# Substitutions in a nanobody against a DUF1292 domain-containing protein

The target, a DUF1292 domain-containing protein from Bacillales: MTEFQLGDAQPTTLLRDIYGAEVILTDEQEESVVYTLLAEFALASNNYAVLQSEELKKEDDVLIFRVLIEDGKMELETIEDDDEWDNMFDIYDEMAFAATETDNEA

The starting nanobody, numbered sequentially along its chain: EVQLVESGGGVVQPGGSLRLSCAASGFPVNLFVMAWYRQAAGIERELIASILSVSVHYYVDSVKGRFTISRDNSENTMYLQMNSLRAEDTGLYYCARRYGRSGGADYWGQGTLVTVSS

Predicted starting complex, target first:
């Protein structure tokens, strides 16, 4: 299988258990940006997180990273393969849509 | 309007150093994943480095320890410091903004040529 579907994903709480609902990333010039943690899920042997800053929210956009936890420390890894990124975004988008339908059922 | 303009490419000898610049406009460089790609003749563009923060970055194995990506937020500019250059580093270098709605990079510069030859 070269592409994953929503049913292949398992929700996780790796970052949420360590950092809560927001992740703060600090750049090399000591400027910090707050990211809302929108989703976390596992697929195959990888863990993924979906983050959104206020600036990204204005563009209706998100960042998606692989999550590595080593000795209780979080490392986020850029997804270098564009097909992998697109697949993870599609899964996130389907999760978000499904969550919206559940909330909107009368 | 988003624009990315690379500069700093040139001809260098093996073992030499070169610093590439990417001047950005239309968005703050520190709020997005910024990246450098390299394209050698006859090969698809390759992501070689990216950065969002100190703890969120990437380098392809072939450049680790030799290339350093950085930013100057006040100048809204990204850099690629290239040390210990090799012939296989020859190529067209692009800066890009990653992770738009279309996946991958959503904005690109026009590229700057680096030639490593004796």

All structures and effects described here came from comparing computed predictions, and none was measured.

Step 1. The predicted effect of changing tyrosine 99 to serine, in the nanobody's CDR3, was strongly favorable. The tyrosine had only grazed the target's Asp61 and Trp85, whereas serine hydrogen-bonded to Asp61 and, through its backbone, to Trp85. Its neighbors also engaged, Arg98 with target Trp85 and Gly100 with Asp61, while binder Tyr58 met target Thr78. A small polar side chain probably let the loop settle closer. This variant became the baseline.

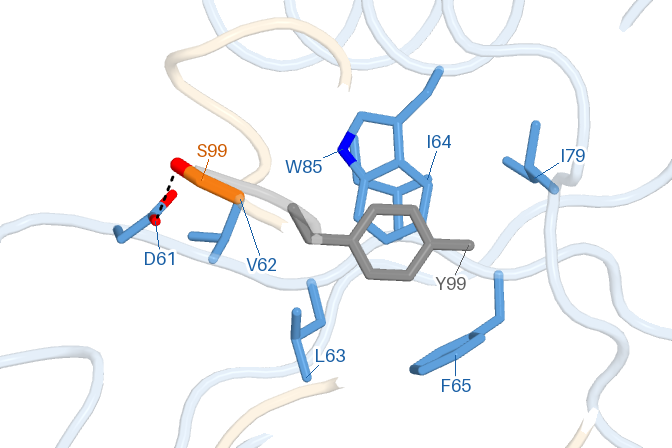
Tyrosine 99 to serine near target Asp61 and Trp85, with the old side chain gray, the new one orange and target residues blue. The close-ups each come from a single predicted structure, whose polar contacts are dashed; only those that persist from model to model count as bonds in the text.

Step 2. For the glycine 104 to tyrosine variant, in CDR3, modeled binding was about the same. The ring lay against target Asp82 and Trp85, which glycine had scarcely reached, and the backbone hydrogen-bonded to Asp86. These added contacts brought no evident benefit, and the baseline was kept.

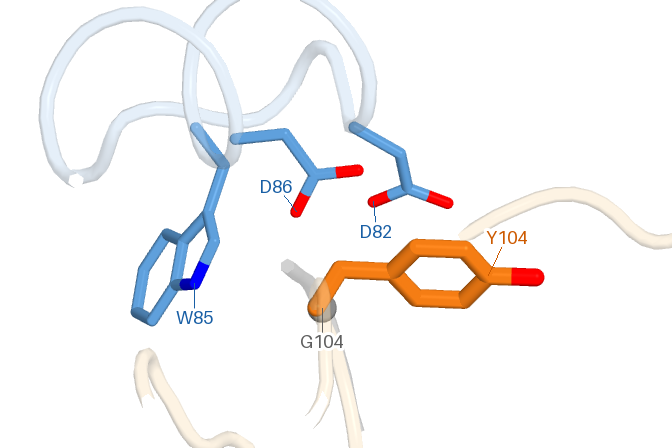
Glycine 104 to tyrosine, with target Asp82, Trp85 and Asp86.

Step 3. Given serine 50 to tyrosine and histidine 57 to aspartate, both in CDR2, binding was expected to be greatly diminished. Both original residues had lightly touched target Thr78. Tyr50 now rested on it, but Asp57 found no stable partner and binder Tyr58 lost its own contact with Thr78. Crowding or added negative charge near an acidic target could have been responsible, and the pair was dropped.

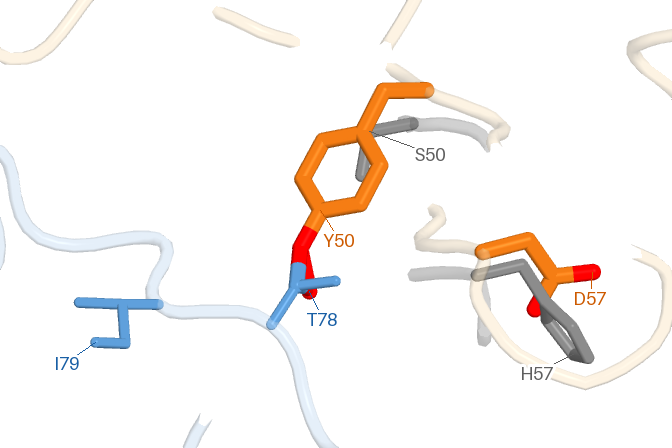
Serine 50 to tyrosine and histidine 57 to aspartate, with target Thr78 and Ile79.

Step 4. Serine 50 to threonine, serine 55 to leucine and valine 56 to tyrosine were modeled together in CDR2, and appeared to impair binding. Thr50 gained a hydrogen bond to target Thr78, while Leu55 made no lasting contact. Val56 had nestled among the target's Leu25, Phe65 and Leu76, but tyrosine kept only Leu76, and binder Leu52 lost target Leu63. Poorer hydrophobic packing may have outweighed the new bond, and the baseline stood.

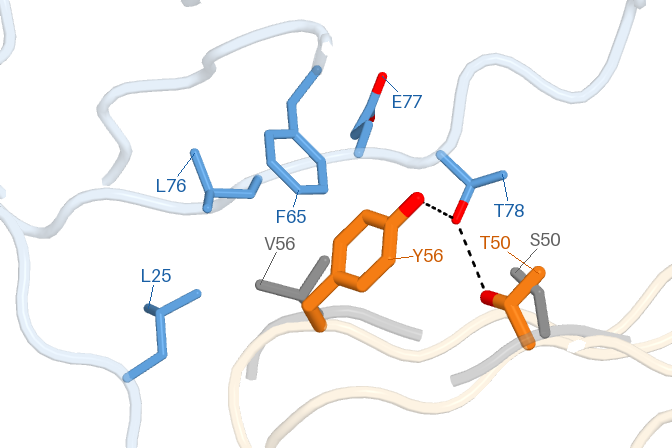
Valine 56 to tyrosine and serine 50 to threonine, with target Leu25, Phe65, Leu76 and Thr78.

Step 5. The computed effect of arginine 98 to histidine, in CDR3, was strongly detrimental. Arginine had formed a salt bridge with target Asp82, hydrogen-bonded to the backbone of Ile79 and lain against Trp85. Histidine, shorter and mostly uncharged, held none of these, and binder Ser99 lost its bond to Trp85. Both reach and charge seemed to matter, and arginine stayed.

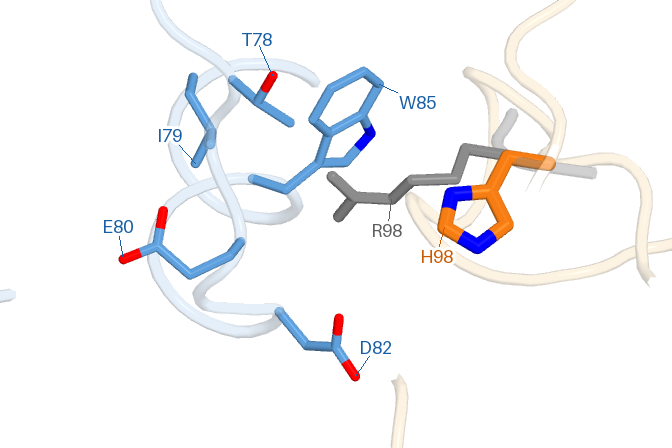
Arginine 98 to histidine, with target Ile79, Asp82 and Trp85.

Step 6. The variant with phenylalanine 32 to asparagine in CDR1 and serine 55 to isoleucine in CDR2 was predicted to bind worse. The ring had covered Glu55, Leu56 and Glu59 on a target helix, whereas asparagine merely brushed Leu56. Ile55 gained packing against target Leu25, which apparently did not make up for the lost aromatic surface. Neither substitution was kept.

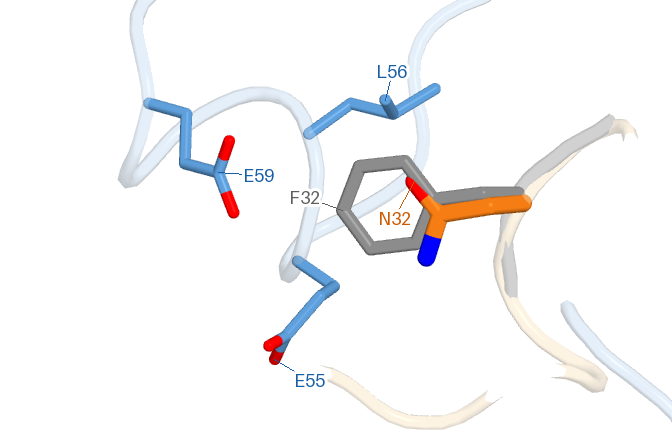
Phenylalanine 32 to asparagine, with target Glu55, Leu56 and Glu59.

Step 7. With proline 28 to aspartate in CDR1, serine 53 to isoleucine in CDR2 and glycine 100 to tryptophan in CDR3, much weaker binding was expected. Asp28 lost proline's faint contact with target Glu55. Ile53 added packing on target Asp27, but adjacent binder Val54 lost that contact and its backbone pairing with Thr26. Trp100 reached target Leu63 and Trp85 while giving up the backbone bond to Asp61. Bulk may have disturbed the backbone fit, although no single substitution could be blamed. All were discarded.

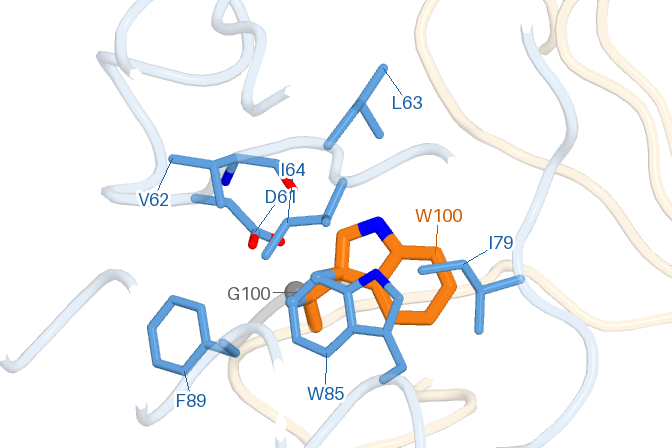
Glycine 100 to tryptophan, with target Asp61, Val62, Leu63 and Trp85.

Step 8. Modeled next were asparagine 30 to leucine in CDR1 and serine 99 to proline in CDR3, which appeared to impair binding severely. The nanobody could not be placed reliably on the target, so its new contacts were unknown. Neither replacement side chain could supply the former hydrogen bonds, from Asn30 to target Glu31 and from Ser99 to target Asp61, and proline may also have distorted the loop. The baseline was unchanged.

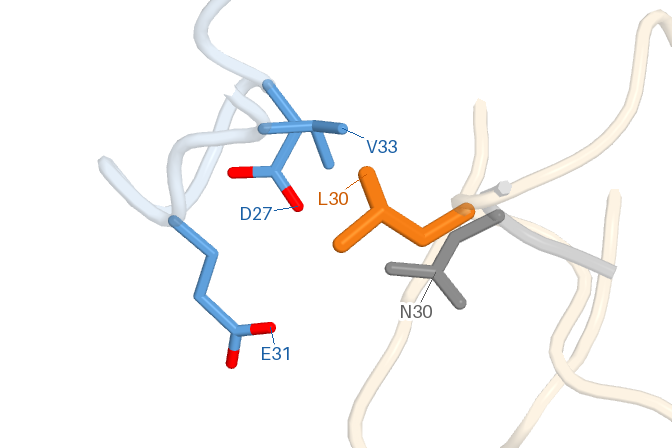
Asparagine 30 to leucine, with target Asp27, Glu31 and Val33.

Step 9. The predicted effect of arginine 98 to serine with serine 99 to threonine was detrimental. Ser98 lost all of arginine's contacts, Thr99 touched target Asp61 without hydrogen-bonding to it, and binder Gly100 lost its backbone bonds. Farther along CDR3, Arg101 gained packing on target Trp85 and a salt bridge with Asp86. That may have cushioned the loss, but the pair was not retained.

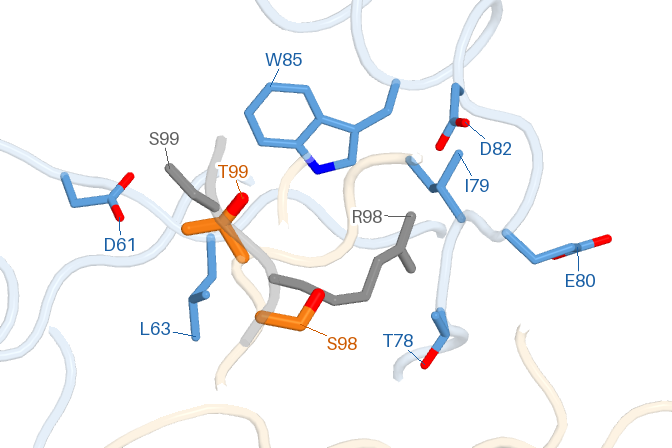
Arginine 98 to serine and serine 99 to threonine, with target Asp61, Asp82 and Trp85.

Step 10. For the serine 99 to lysine variant, computed binding was far worse. Despite its complementary charge, lysine lost the bond to target Asp61 and only skimmed Trp85. Binder Arg98 also left Trp85, and Gly100 lost its backbone pairing with target Val62. As with tyrosine, a large side chain seemed to unseat the loop, so serine remained.

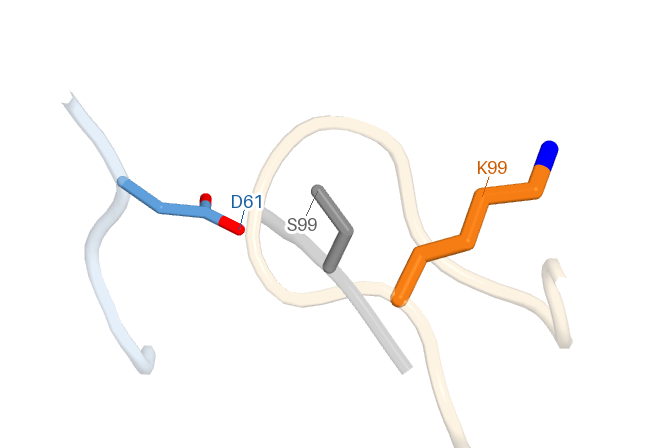
Serine 99 to lysine, with target Asp61.

Step 11. Given serine 53 to aspartate, in CDR2, the expectation was diminished binding. Both residues lay against target Leu25, although binder Val56 lost its contact there and Ser50 gained a hydrogen bond to target Thr78. These shifts did not clearly explain the result; a carboxylate near the target's Asp27 may have been unfavorable. The substitution was set aside.

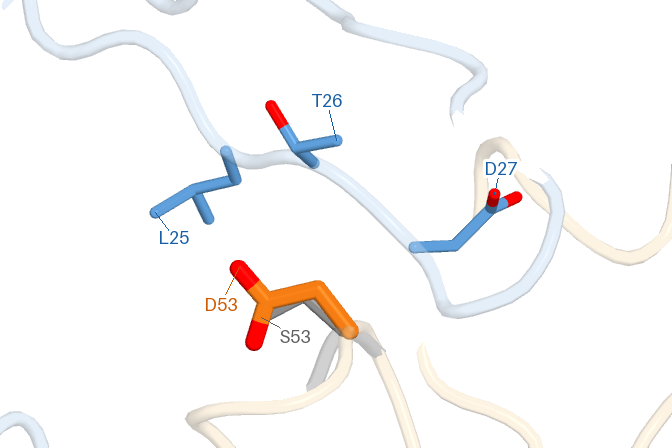
Serine 53 to aspartate, with target Leu25, Thr26 and Asp27.

Step 12. Glycine 100 to serine and glycine 103 to arginine, modeled together in CDR3, appeared to enhance binding. Ser100 still hydrogen-bonded to target Asp61 and Val62, and added packing against Val62 and Phe89. Arg103 rested on target Asp82 and formed a salt bridge with Asp83, where glycine had hardly engaged the acidic helix. Either substitution could have supplied the gain, and both entered the new baseline.

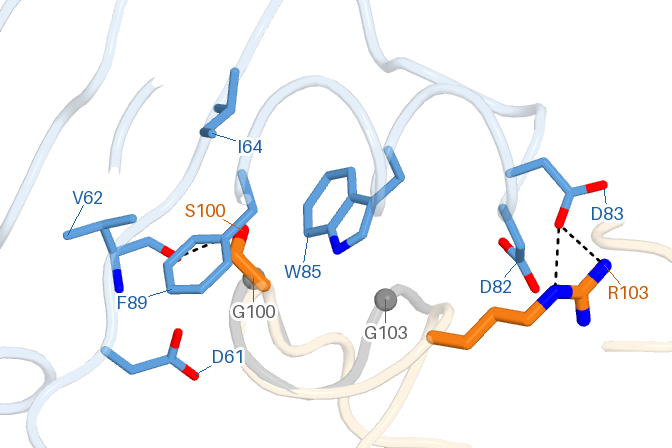
Glycine 100 to serine and glycine 103 to arginine, with target Asp61, Val62, Asp82, Asp83 and Phe89.

Step 13. The combined effect of valine 33 to phenylalanine in CDR1, with valine 54 to alanine and histidine 57 to isoleucine in CDR2, was predicted to be favorable. In the baseline Val33 had rested on target Leu63 alone, whereas the ring spanned Leu63 and Phe65. Ala54 preserved valine's contacts, including the backbone pairing with target Thr26, and Ile57 had no stable partner. Elsewhere, binder Arg103 gained a salt bridge with target Asp90, while binder Tyr37 lost its hold on Asp82. Fuller coverage of the hydrophobic strand was a plausible cause, though not isolated. All three were carried forward.

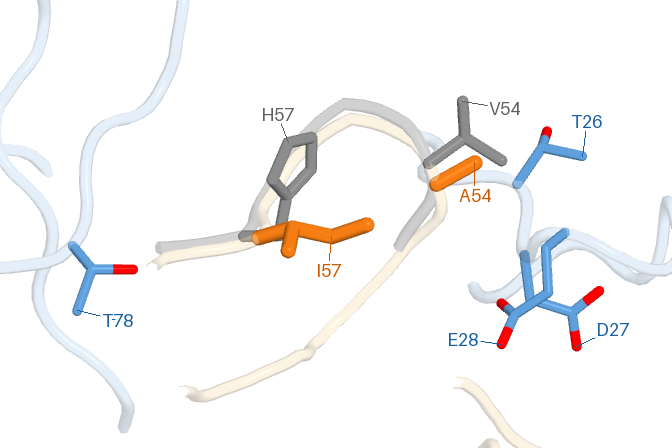
Valine 54 to alanine and histidine 57 to isoleucine, with target Thr26, Asp27, Glu28 and Thr78.

Step 14. The serine 99 to aspartate variant was predicted to bind worse than this new baseline. A hydrogen bond to target Asp61 gave way to two negative charges in close proximity, and binder Arg103 lost its salt bridge with Asp90. Repulsion probably outweighed several new hydrogen bonds, including one from the Asp99 backbone to target Trp85. Serine was kept.

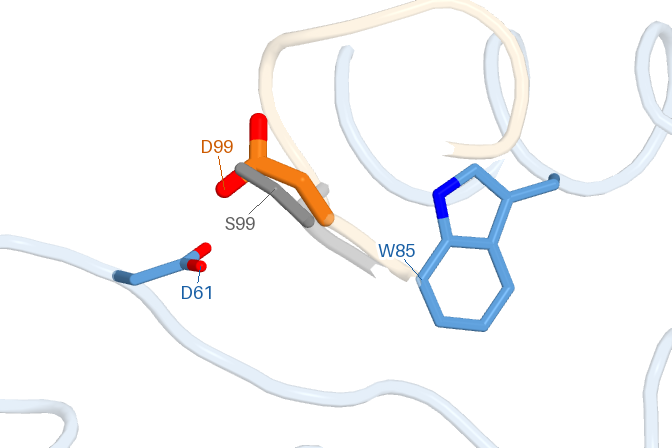
Serine 99 to aspartate, with target Asp61 and Trp85.

Step 15. With phenylalanine 33 to lysine, expected binding fell sharply. Lysine touched target Leu63 and Thr78 but not Phe65, and in CDR3 Arg98 came away from target Trp85. Placing a charge on a nonpolar patch likely carried a desolvation cost that neither valine nor phenylalanine paid. The baseline retained the ring.

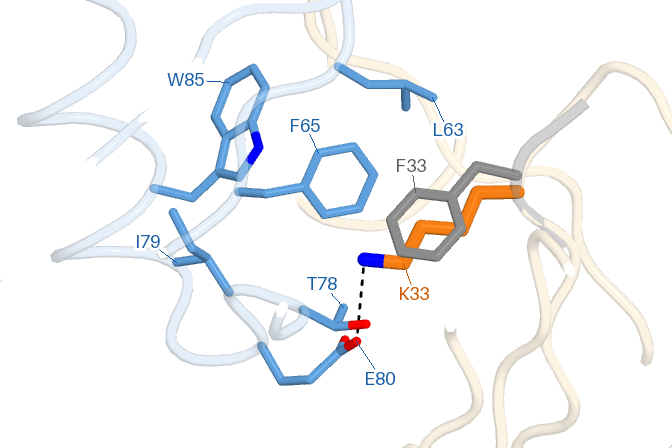
Phenylalanine 33 to lysine, with target Leu63, Phe65 and Thr78.

Step 16. When isoleucine 51 to valine was modeled in CDR2, it appeared to leave binding essentially unaffected. A marginal contact with target Glu28 disappeared, as did the backbone hydrogen bond from framework Arg71 to that residue. Position 51 seemed to contribute little directly, and the baseline stayed as it was.

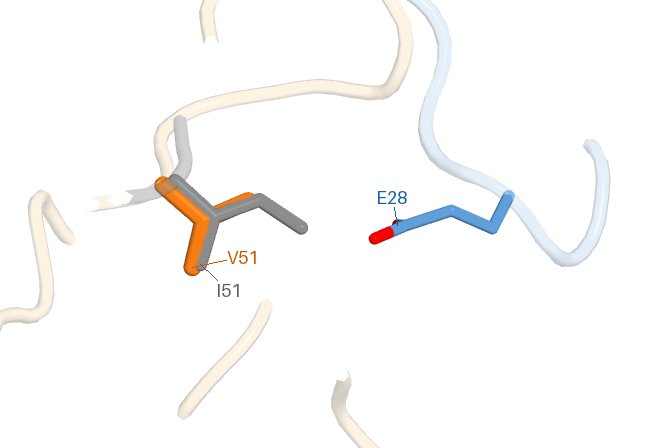
Isoleucine 51 to valine, with target Glu28.

Step 17. The computed effect of serine 100 to leucine with arginine 103 to glycine, in CDR3, was detrimental. Leucine added packing on target Leu63, Ile64 and Trp85 but lost the hydrogen bond to the Val62 backbone. Glycine gave up the salt bridge with target Asp90 and most of the contact with Asp86. Extra nonpolar contact apparently could not replace these interactions, and the pair was not adopted.

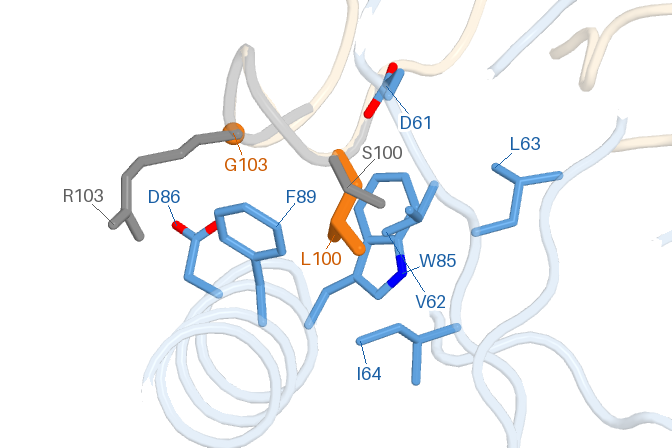
Serine 100 to leucine and arginine 103 to glycine, with target Val62, Ile64, Trp85, Asp86 and Phe89.

The best-ranked design was that of step 13, which differed from the start by Phe33, Ala54, Ile57, Ser99, Ser100 and Arg103. Its interface was modeled with confidence, and its predicted binding was far better than that of the starting nanobody.

Its sequence: EVQLVESGGGVVQPGGSLRLSCAASGFPVNLFFMAWYRQAAGIERELIASILSASVIYYVDSVKGRFTISRDNSENTMYLQMNSLRAEDTGLYYCARRSSRSRGADYWGQGTLVTVSS

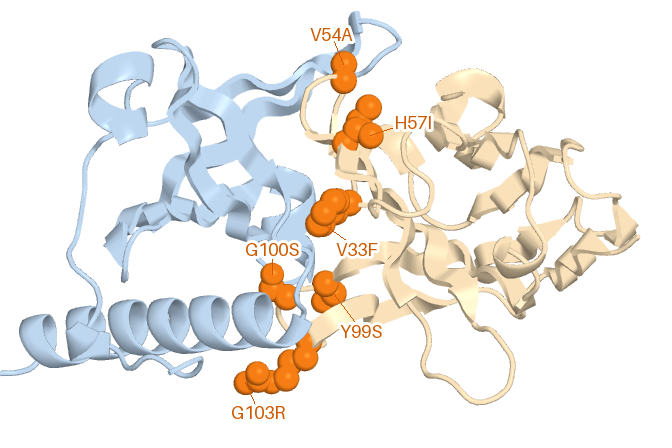
The whole final complex, with the target pale blue, the nanobody pale orange and side chains that differ from the start as orange spheres.

Against this acidic target, the predictions favored a CDR3 that combined long cationic side chains with small polar ones. Arg98 reached the target's Asp82 and Trp85, and Ser99 hydrogen-bonded to Asp61. Ser100 and Arg103, supported only as a pair, engaged the target's Val62 backbone and acidic helix. Positive charge alone was not enough, since lysine was strongly disfavored at binder positions 33 and 99.

In the other loops the predictions favored fitted hydrophobic contact: binder Phe33, Leu52 and Val56 over the patch formed by target Leu25, Leu63, Phe65 and Leu76, and binder Phe32 against the helix bearing Leu56. The preferred design also kept the hydrogen bonds of Asn30 and the backbone pairing of Ala54 with target Thr26. The clearest things to avoid were a large or acidic residue at binder position 99, loss of arginine at 98, lysine at 33 and aspartate at 53. Bulky residues at 50, 56 and 100, and loss of the ring at 32, also accompanied weaker predicted binding, though only in combination with other substitutions.